# A nanobody against the B5 domain of phenylalanine–tRNA ligase

The starting design was a 122-residue nanobody (VHH) that could not be placed on its target with any confidence. That target was the B5 domain of the phenylalanine–tRNA ligase beta subunit from Synechococcus sp. All structures and binding outcomes described here are predictions, with no experimental measurements behind them.

Target sequence: PLERTLKLRLSRLIDVLGEEVRPEDVEEILPALGFQLSRCQAVAPEAPPLPATETAGVAGCVWQVSVPPYRLRDVEREIDLIEEFARLYGYDRFSE

Starting design: EVQLVESGGGLVQPGGSLTLSCAASGSISRPLIMAWYRQAPGKKRELVAGIDYDGNTKYMDSVKGRFTISRDNAKNSVYLQMNSLRAEDTAVYYCAANILLDDPGYKIKHYWGQGTLVTVSS

Co-folded model of the target and the binder:
């Protein structure tokens, strides 16, 4: 069987959702959907998109995410992981 | 600009049925989740039912078997068929959506409708 490992950047997730997201939320939600995650590893901030954001507190956390075989056809890129996260995270946000 | 517009609320007798509709309009790539929430006076807003883009559904326990959520992806619309209505179903029903916008940067935003009143009264 084929396997795929994707990088998931906390900074990109926050940028796409437009709100702060705790690493703990990611580490709860994605495994519940069948993905395996590495420990989130801090890295030095990369060059930010132009114009640069000033969200210094969220830079540098990246997971390696293993895609289970039954999701290989629909989870191919980082944005696909973000959409999967948002499906469950969105319900939690709506309950407010 | 994205807007959610609900319709279908009204007055109905216990045991009756209503269908709520919600349409999303604006510069939308796709709605990832569309859902119905409700809020009765003096109560917290609660999830009633939700459906994601692939058709996976979620229901609160007290409505299972009575309510059915469905969606029409071509119209960016969601529907809530409410059967066997009870007095405790009386509430303002809100459409909510978690939407991938059709703009640079691949933004996902939460939206709420204005609400539609459902009154179940004998």
């Amino acid at each position: 069987p084929l396997e795929r490992t994707l990088k998931l950047r906390l900074s990109r997730l926050i940028d796409v959702l437009g709100e702060e997201v705790r690493p703990e939320d990611v580490e709860e939600i994605l495994p519940a959907l069948g993905f395996q995650l590495s420990r989130c590893q801090a890295v030095a901030p990369e060059a930010p998109p132009l114009p640069a954001t000033e969200t210094a507190g969220v830079a540098g956390c990246v997971w390696q995410v293993s895609v289970p075989p039954y999701r290989l056809r629909d989870v191919e890129r980082e944005i696909d992981l973000i959409e999967e996260f948002a499906r469950l995270y969105g319900y939690d946000r709506f309950s407010e | 600009e994205v807007q959610l517009v609900e319709s279908g609320g009204g007055l109905v007798q216990p045991g009756g049925s209503l269908t709520l509709s919600c349409a999303a309009s604006g510069s939308i790539s796709r709605p990832l989740i569309m859902a119905w929430y409700r809020q009765a006076p003096g109560k917290k807003r609660e999830l009633v039912a939700g459906i994601d883009y692939d058709g996976n559904t979620k229901y609160m326990d007290s409505v299972k078997g009575r309510f059915t959520i469905s969606r029409d992806n071509a119209k960016n619309s969601v529907y809530l068929q409410m059967n066997s209505l009870r007095a405790e179903d009386t509430a303002v029903y809100y459409c909510a959506a978690n939407i991938l916008l059709d703009d640079p940067g691949y933004k996902i935003k939460h939206y709420w409708g204005q609400g539609t009143l459902v009154t179940v009264s004998s």

Residues are numbered sequentially along each chain, not by an antibody scheme. In each round, a script made one or more replacements in the working design, meaning the best design so far, and the variant was compared with it.

## Positions across the binding loops

Round 1 made I51F in the binder's CDR2, where Ile51 had no contacts that could be assigned. Put simply, the replacement made the binder stick less tightly in the prediction. The larger, aromatic side chain left the pose uncertain, so no contact explained the loss.

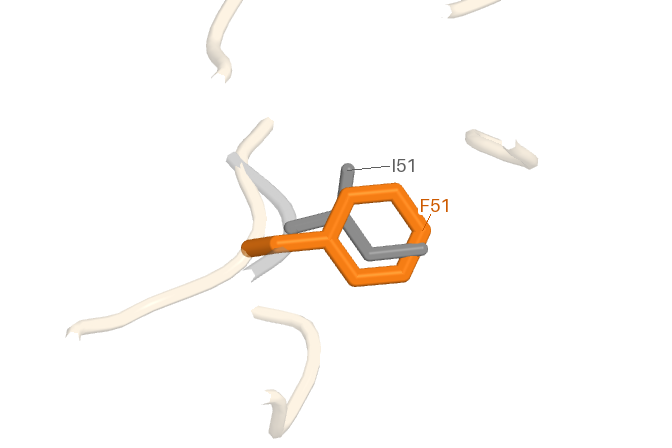
I51F, with the old binder laid onto the new pose, the old side chain gray and the new one orange; target residues, blue in close-ups, are here too distant to be drawn. The close-ups each come from a single predicted structure, whose polar contacts are dashed; a bond that most other predictions lack is treated as absent in the text.

Round 2 moved to CDR3 with Y106W, at a tyrosine with no established target partner. Once tryptophan was in the sequence, predicted affinity was lower. The bigger ring brought no dependable placement on the target.

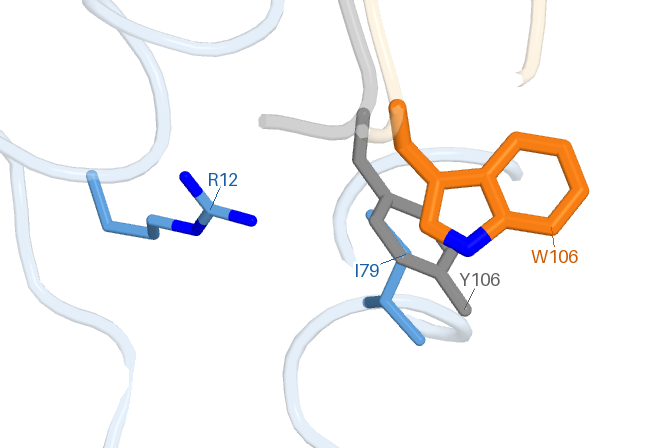
Y106W with target Arg12 and Ile79.

Round 3 introduced I33E in CDR1, where the contacts of Ile33 were likewise unknown. When this was tried, modelled binding dropped. Exchanging a hydrophobic side chain for a charged one can be costly at a buried site, but the pose was too uncertain to show whether that applied.

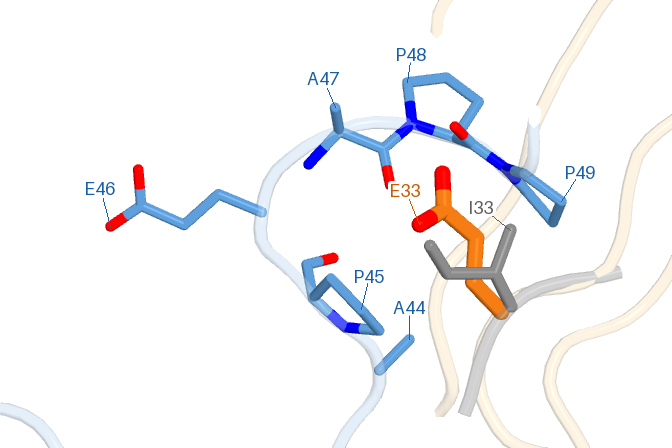
I33E, with the old binder laid onto the new pose, beside the target stretch from Ala44 to Pro49.

Round 4 made D52W in CDR2, at an aspartate with no defined partner. Given this replacement, the binder was expected to bind worse. A small acid had become a bulky aromatic, and with the complex still unresolved, charge and size could not be told apart as causes.

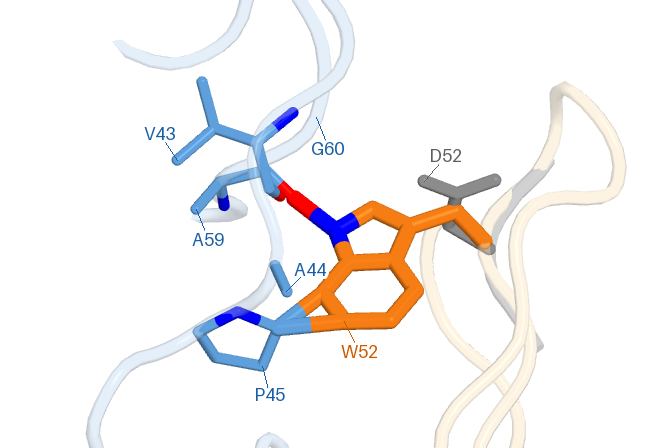
D52W, with the old binder laid onto the new pose, near target Val43, Ala44, Pro45, Ala59 and Gly60.

Round 5 tested I108L in CDR3, where the position of Ile108 against the target was undetermined. In short, leucine loosened the predicted grip. It differs from isoleucine only in branching, and no reliable pose emerged to show why that mattered.

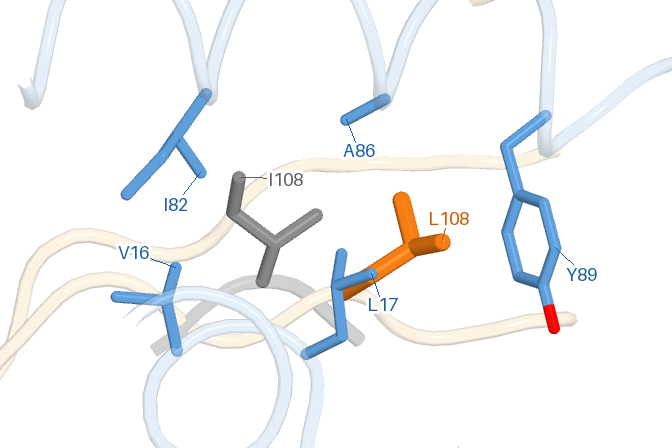
I108L among target Val16, Leu17, Ile82, Ala86 and Tyr89.

Round 6 returned to the binder's Tyr106, still without assigned contacts, with Y106H. With histidine in place, computed affinity was lower. Like tryptophan, this smaller and more polar ring failed to settle the binder on the target.

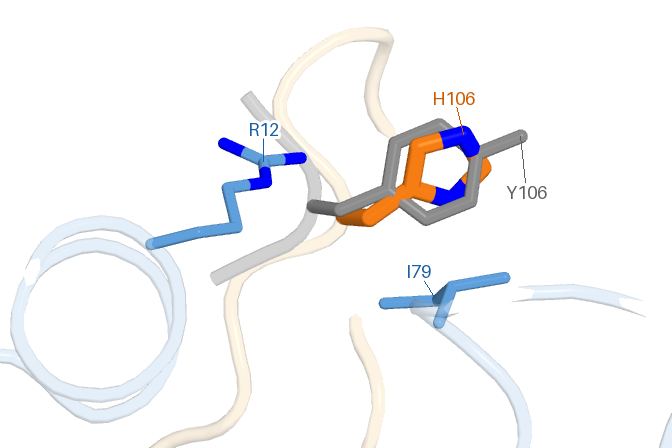
Y106H with target Arg12 and Ile79.

Round 7 made I108R, putting a long, positively charged side chain in place of the binder's still unlocated Ile108. Binding fell, according to the model. The placement remained doubtful and offered no contacts to interpret.

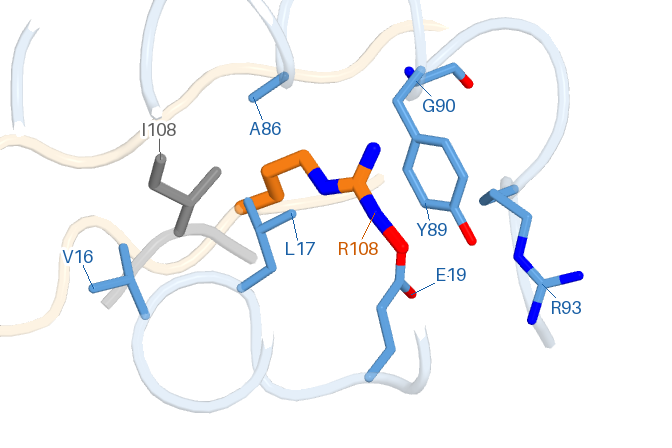
I108R with target Val16, Leu17, Glu19, Ala86, Tyr89, Gly90 and Arg93.

Round 8 exchanged the same isoleucine for a small, neutral amide with I108N. A binder carrying it was predicted to bind worse, and again had no trustworthy pose. Since leucine, arginine and asparagine had all lost ground, the position may have needed the shape of isoleucine as well as its hydrophobicity. The starting sequence remained the working design.

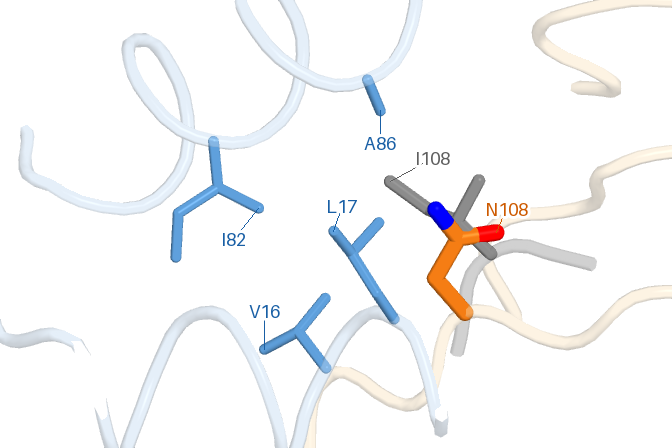
I108N with target Val16, Leu17, Ile82 and Ala86.

## The C-terminal end of CDR3

Round 9 made K109R, at a binder lysine whose contacts could not be defined. Put simply, arginine made the binder stick more tightly in the model, and K109R entered the working design. The complex now had an interpretable pose, in which Arg109 hydrogen-bonded to the backbone of target Val16 and Leu17, at the end of a helix. Both side chains are positive, so the gain probably came from the guanidinium group, whose spread of hydrogen-bond donors suits the exposed carbonyls of a helix end.

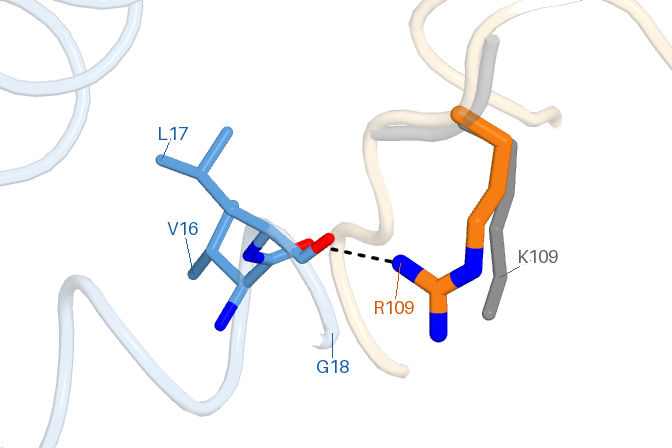
K109R beside target Val16, Leu17 and Gly18.

Round 10 tested Y111R, at a binder tyrosine that only grazed target Phe94. Once arginine was present, predicted affinity was lower, and the tyrosine was kept. Arg111 made the same marginal contact, so the interface did not account for the decline.

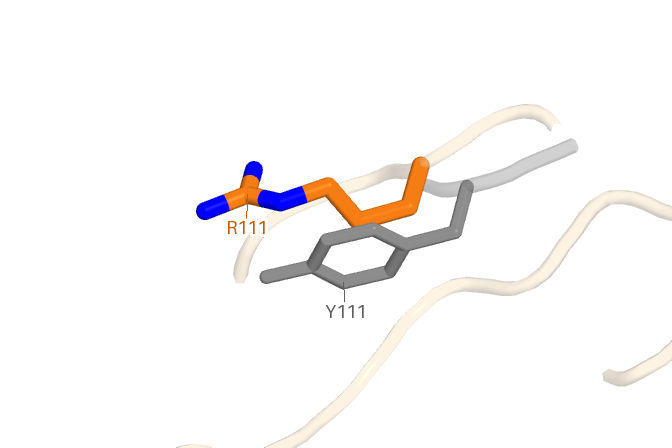
Y111R, with no target residue near enough to be drawn.

## Polar contacts of CDR2 and CDR3

Round 11 made I51M, at a binder residue whose backbone hydrogen-bonded to target Tyr91. With methionine tried, modelled binding held about steady, and the working design kept Ile51. Met51 preserved the hydrogen bond, as might be expected of a main-chain contact. The earlier loss with phenylalanine, although in a different background, cautioned against assuming that any side chain would do.

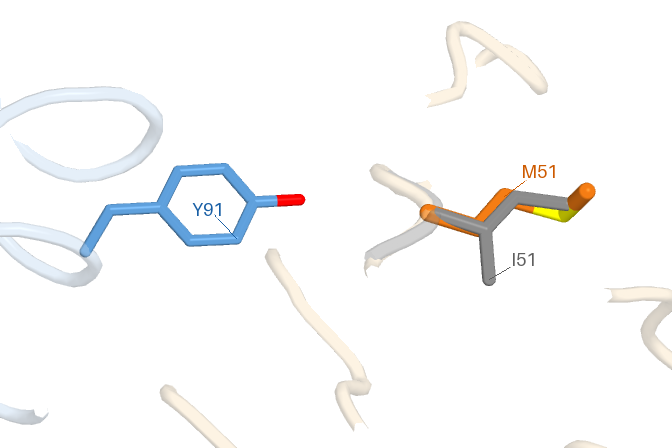
I51M next to target Tyr91.

Round 12 introduced K107N in CDR3, where Lys107 formed a salt bridge with target Asp15 and a hydrogen bond to its backbone. Given asparagine, the binder was expected to bind worse, and the replacement was dropped. The variant could no longer be placed reliably. Asparagine is shorter and uncharged, so it probably could not supply the pairing with Asp15 that helped locate the loop.

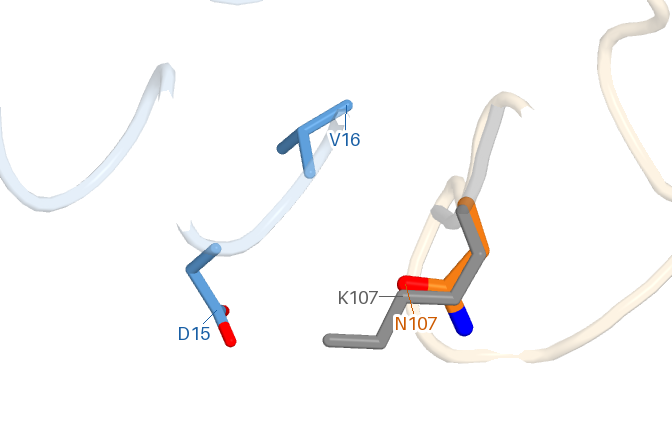
K107N with target Asp15 and Val16.

Round 13 made D52Y in CDR2, where Asp52 lay against target Arg87 and formed a salt bridge with it. In plain terms, tyrosine made the predicted hold far weaker, and Asp52 stayed. The defined pose was lost as well. Tyrosine here and tryptophan earlier both removed the negative charge and added bulk, suggesting that a compact acid suited the space beside Arg87.

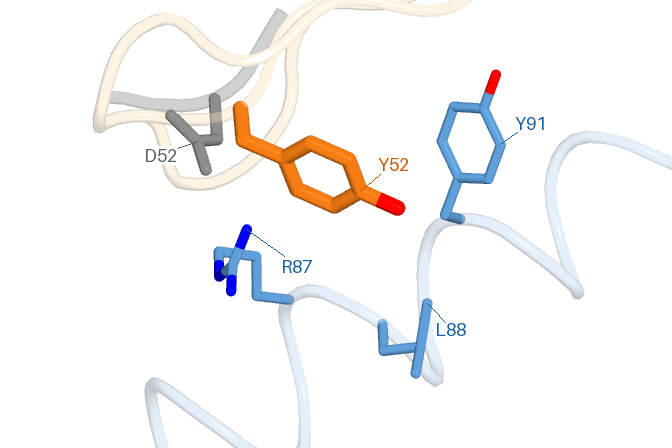
D52Y with target Arg87, Leu88 and Tyr91.

## The target helices around Ala86 and Val16

Round 14 combined D54Y+N98L. In CDR2, Asp54 had formed a salt bridge with target Arg87, while in CDR3, Asn98 had hydrogen-bonded to the backbone of target Ala86 and rested against Phe94. Once both replacements were in the sequence, predicted affinity was higher, and both were carried forward.

Tyr54 now packed against target Arg87, Leu98 covered target Ala86 and Phe94, and the binder's Ile33 gained a contact with Phe94. Leucine plausibly suited this nonpolar patch, and an aromatic ring can lie favorably along an arginine. Neither replacement was tested alone, however, so neither could be credited with the gain.

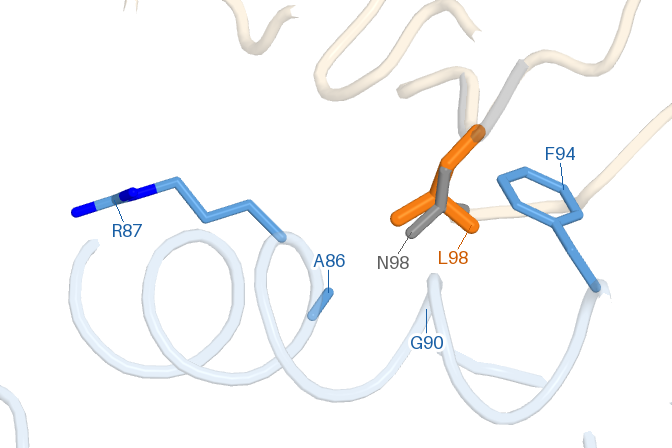
N98L among target Ala86, Arg87, Gly90 and Phe94.

Round 15 tested G105Y in CDR3, where Gly105 made only glancing contact with target Arg12. Binding stayed about level, per the model, and the glycine was retained. Tyr105 also just brushed Arg12, suggesting that the added ring found little to engage.

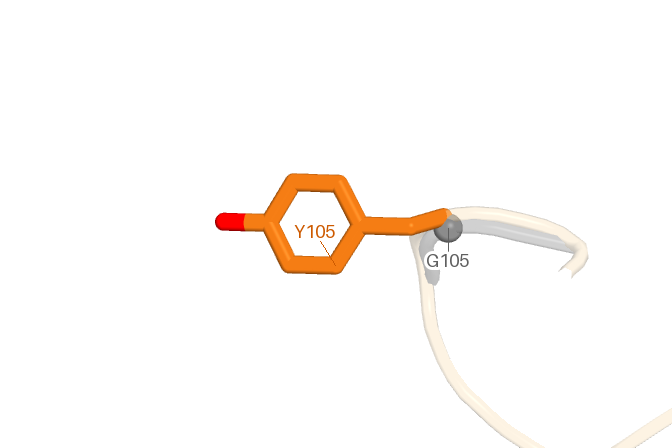
G105Y, with no target residue within drawing distance.

Round 16 paired A96Y+R109F in CDR3. Ala96 had sat against target Phe94, and Arg109 had hydrogen-bonded to the backbone of target Val16 and Leu17. With this pair, the binder was predicted to bind far worse, and the working design was left unchanged.

Neither new ring kept a stable contact with the target. The binder's Leu98 also came away from Ala86 and its Trp112 from Phe94, although its Tyr106 picked up target Val16. Tyrosine may have been too large for the space beside Phe94, and a phenylalanine side chain cannot donate arginine's hydrogen bonds, but the share of each in the loss was not isolated.

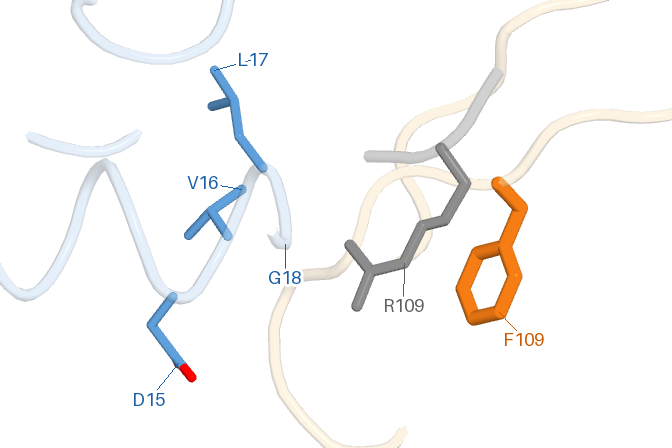
R109F with target Asp15, Val16, Leu17 and Gly18.

Round 17 made H110N in CDR3, where His110 leaned on target Phe94. Put simply, the modelled binder stuck about as before, so histidine was kept. Asn110 still lay against Phe94, implying that this contact did not require a ring.

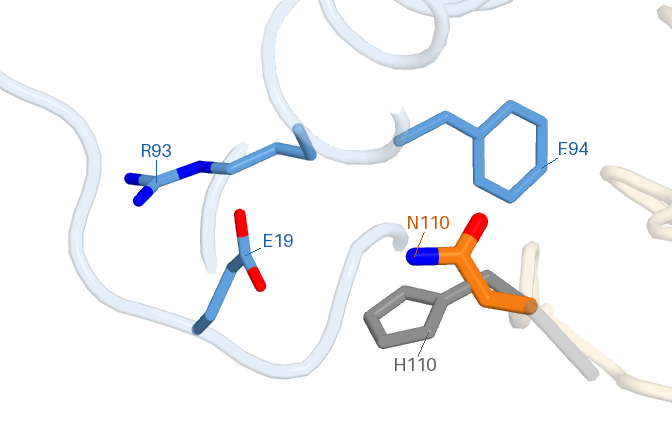
H110N with target Glu19, Arg93 and Phe94.

## Around target Arg12 and Glu83

Round 18 introduced Y106E in CDR3, where Tyr106 packed against target Ile79. Once glutamate was in the sequence, computed affinity was higher, and Y106E joined the working design. Glu106 kept the Ile79 contact and added a salt bridge with target Arg12. Charge pairing was the likely benefit, consistent with the earlier tryptophan and histidine variants, which offered no negative charge and brought no gain. The acid may also have offset the nearness of the binder's Lys107 to Arg12.

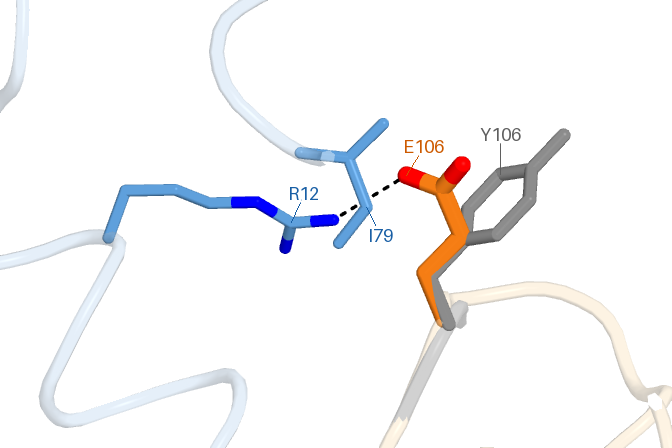
Y106E with target Arg12 and Ile79.

Round 19 tested R30M in CDR1, where Arg30 formed a salt bridge with target Glu83. When methionine was tried, predicted binding dropped, and the arginine was retained. Met30 had no lasting target contact, and the binder's Leu100 lost its packing against Glu83. New contacts appeared elsewhere, with binder Leu47 meeting target Tyr91 and binder Tyr54 hydrogen-bonding to target Arg71, but these apparently did not make up for the losses at Glu83.

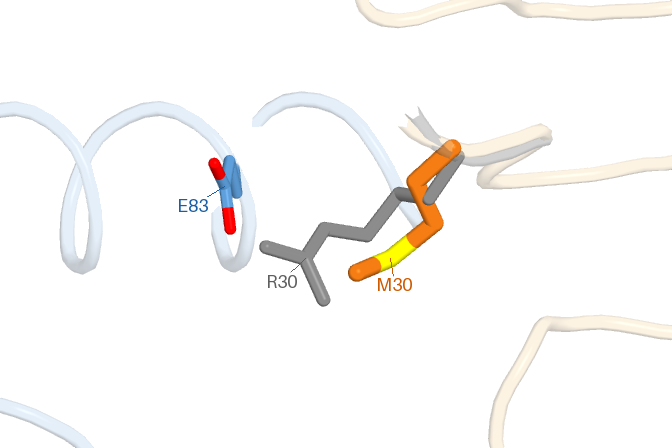
R30M beside target Glu83.

## The interface as a whole

The best design overall was the one from round 18, carrying D54Y+N98L+Y106E+K109R. It was predicted to bind far better than the starting design, although its modelled interface was only moderately confident.

Final design: EVQLVESGGGLVQPGGSLTLSCAASGSISRPLIMAWYRQAPGKKRELVAGIDYYGNTKYMDSVKGRFTISRDNAKNSVYLQMNSLRAEDTAVYYCAALILLDDPGEKIRHYWGQGTLVTVSS

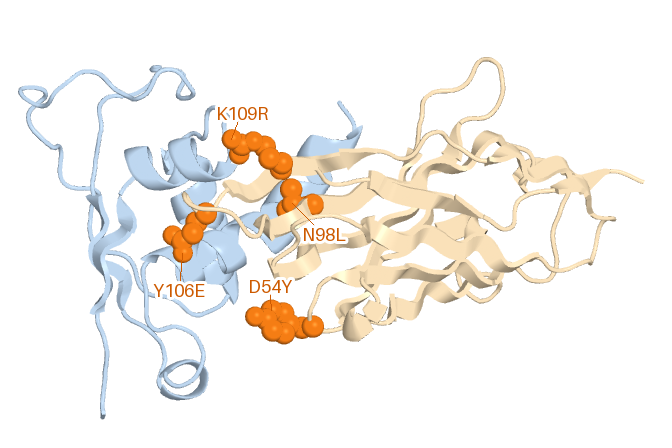
The whole final complex, with the target pale blue, the binder pale orange and the side chains that differ from the start as orange spheres.

The predictions favored a binder that covered the target's helical surface around Ala86 and Phe94 with nonpolar side chains. Binder Ile33, Ala96 and Leu98 gathered around Phe94, joined by framework Tyr37 and Trp112 and by His110, where asparagine served about equally well. Binder Ile108 packed against target Val16, Leu17 and Ala86, made a main-chain hydrogen bond with Val16, and was preferred to every alternative tried. Target Tyr91 was met by binder Ile33, Lys58 and the backbone of Ile51.

Around that core, the predictions favored complementary charges: acids at binder positions 52 and 106 for target Arg87 and Arg12, and long basic side chains at binder positions 30 and 107 for target Glu83 and Asp15. Arginine was preferred at binder position 109, where it still hydrogen-bonded to the backbone of target Val16 in the final complex. Not every salt bridge was needed, since tyrosine at binder position 54 was favored in combination with Leu98.

The changes to avoid, by these predictions, were removing the charge at binder position 30 or 107, placing a bulky aromatic at 52, and introducing aromatics at 96 and 109 together. Glutamate at 33, phenylalanine at 51, tryptophan or histidine at 106 and arginine at 111 were also disfavored, for reasons the contacts did not establish.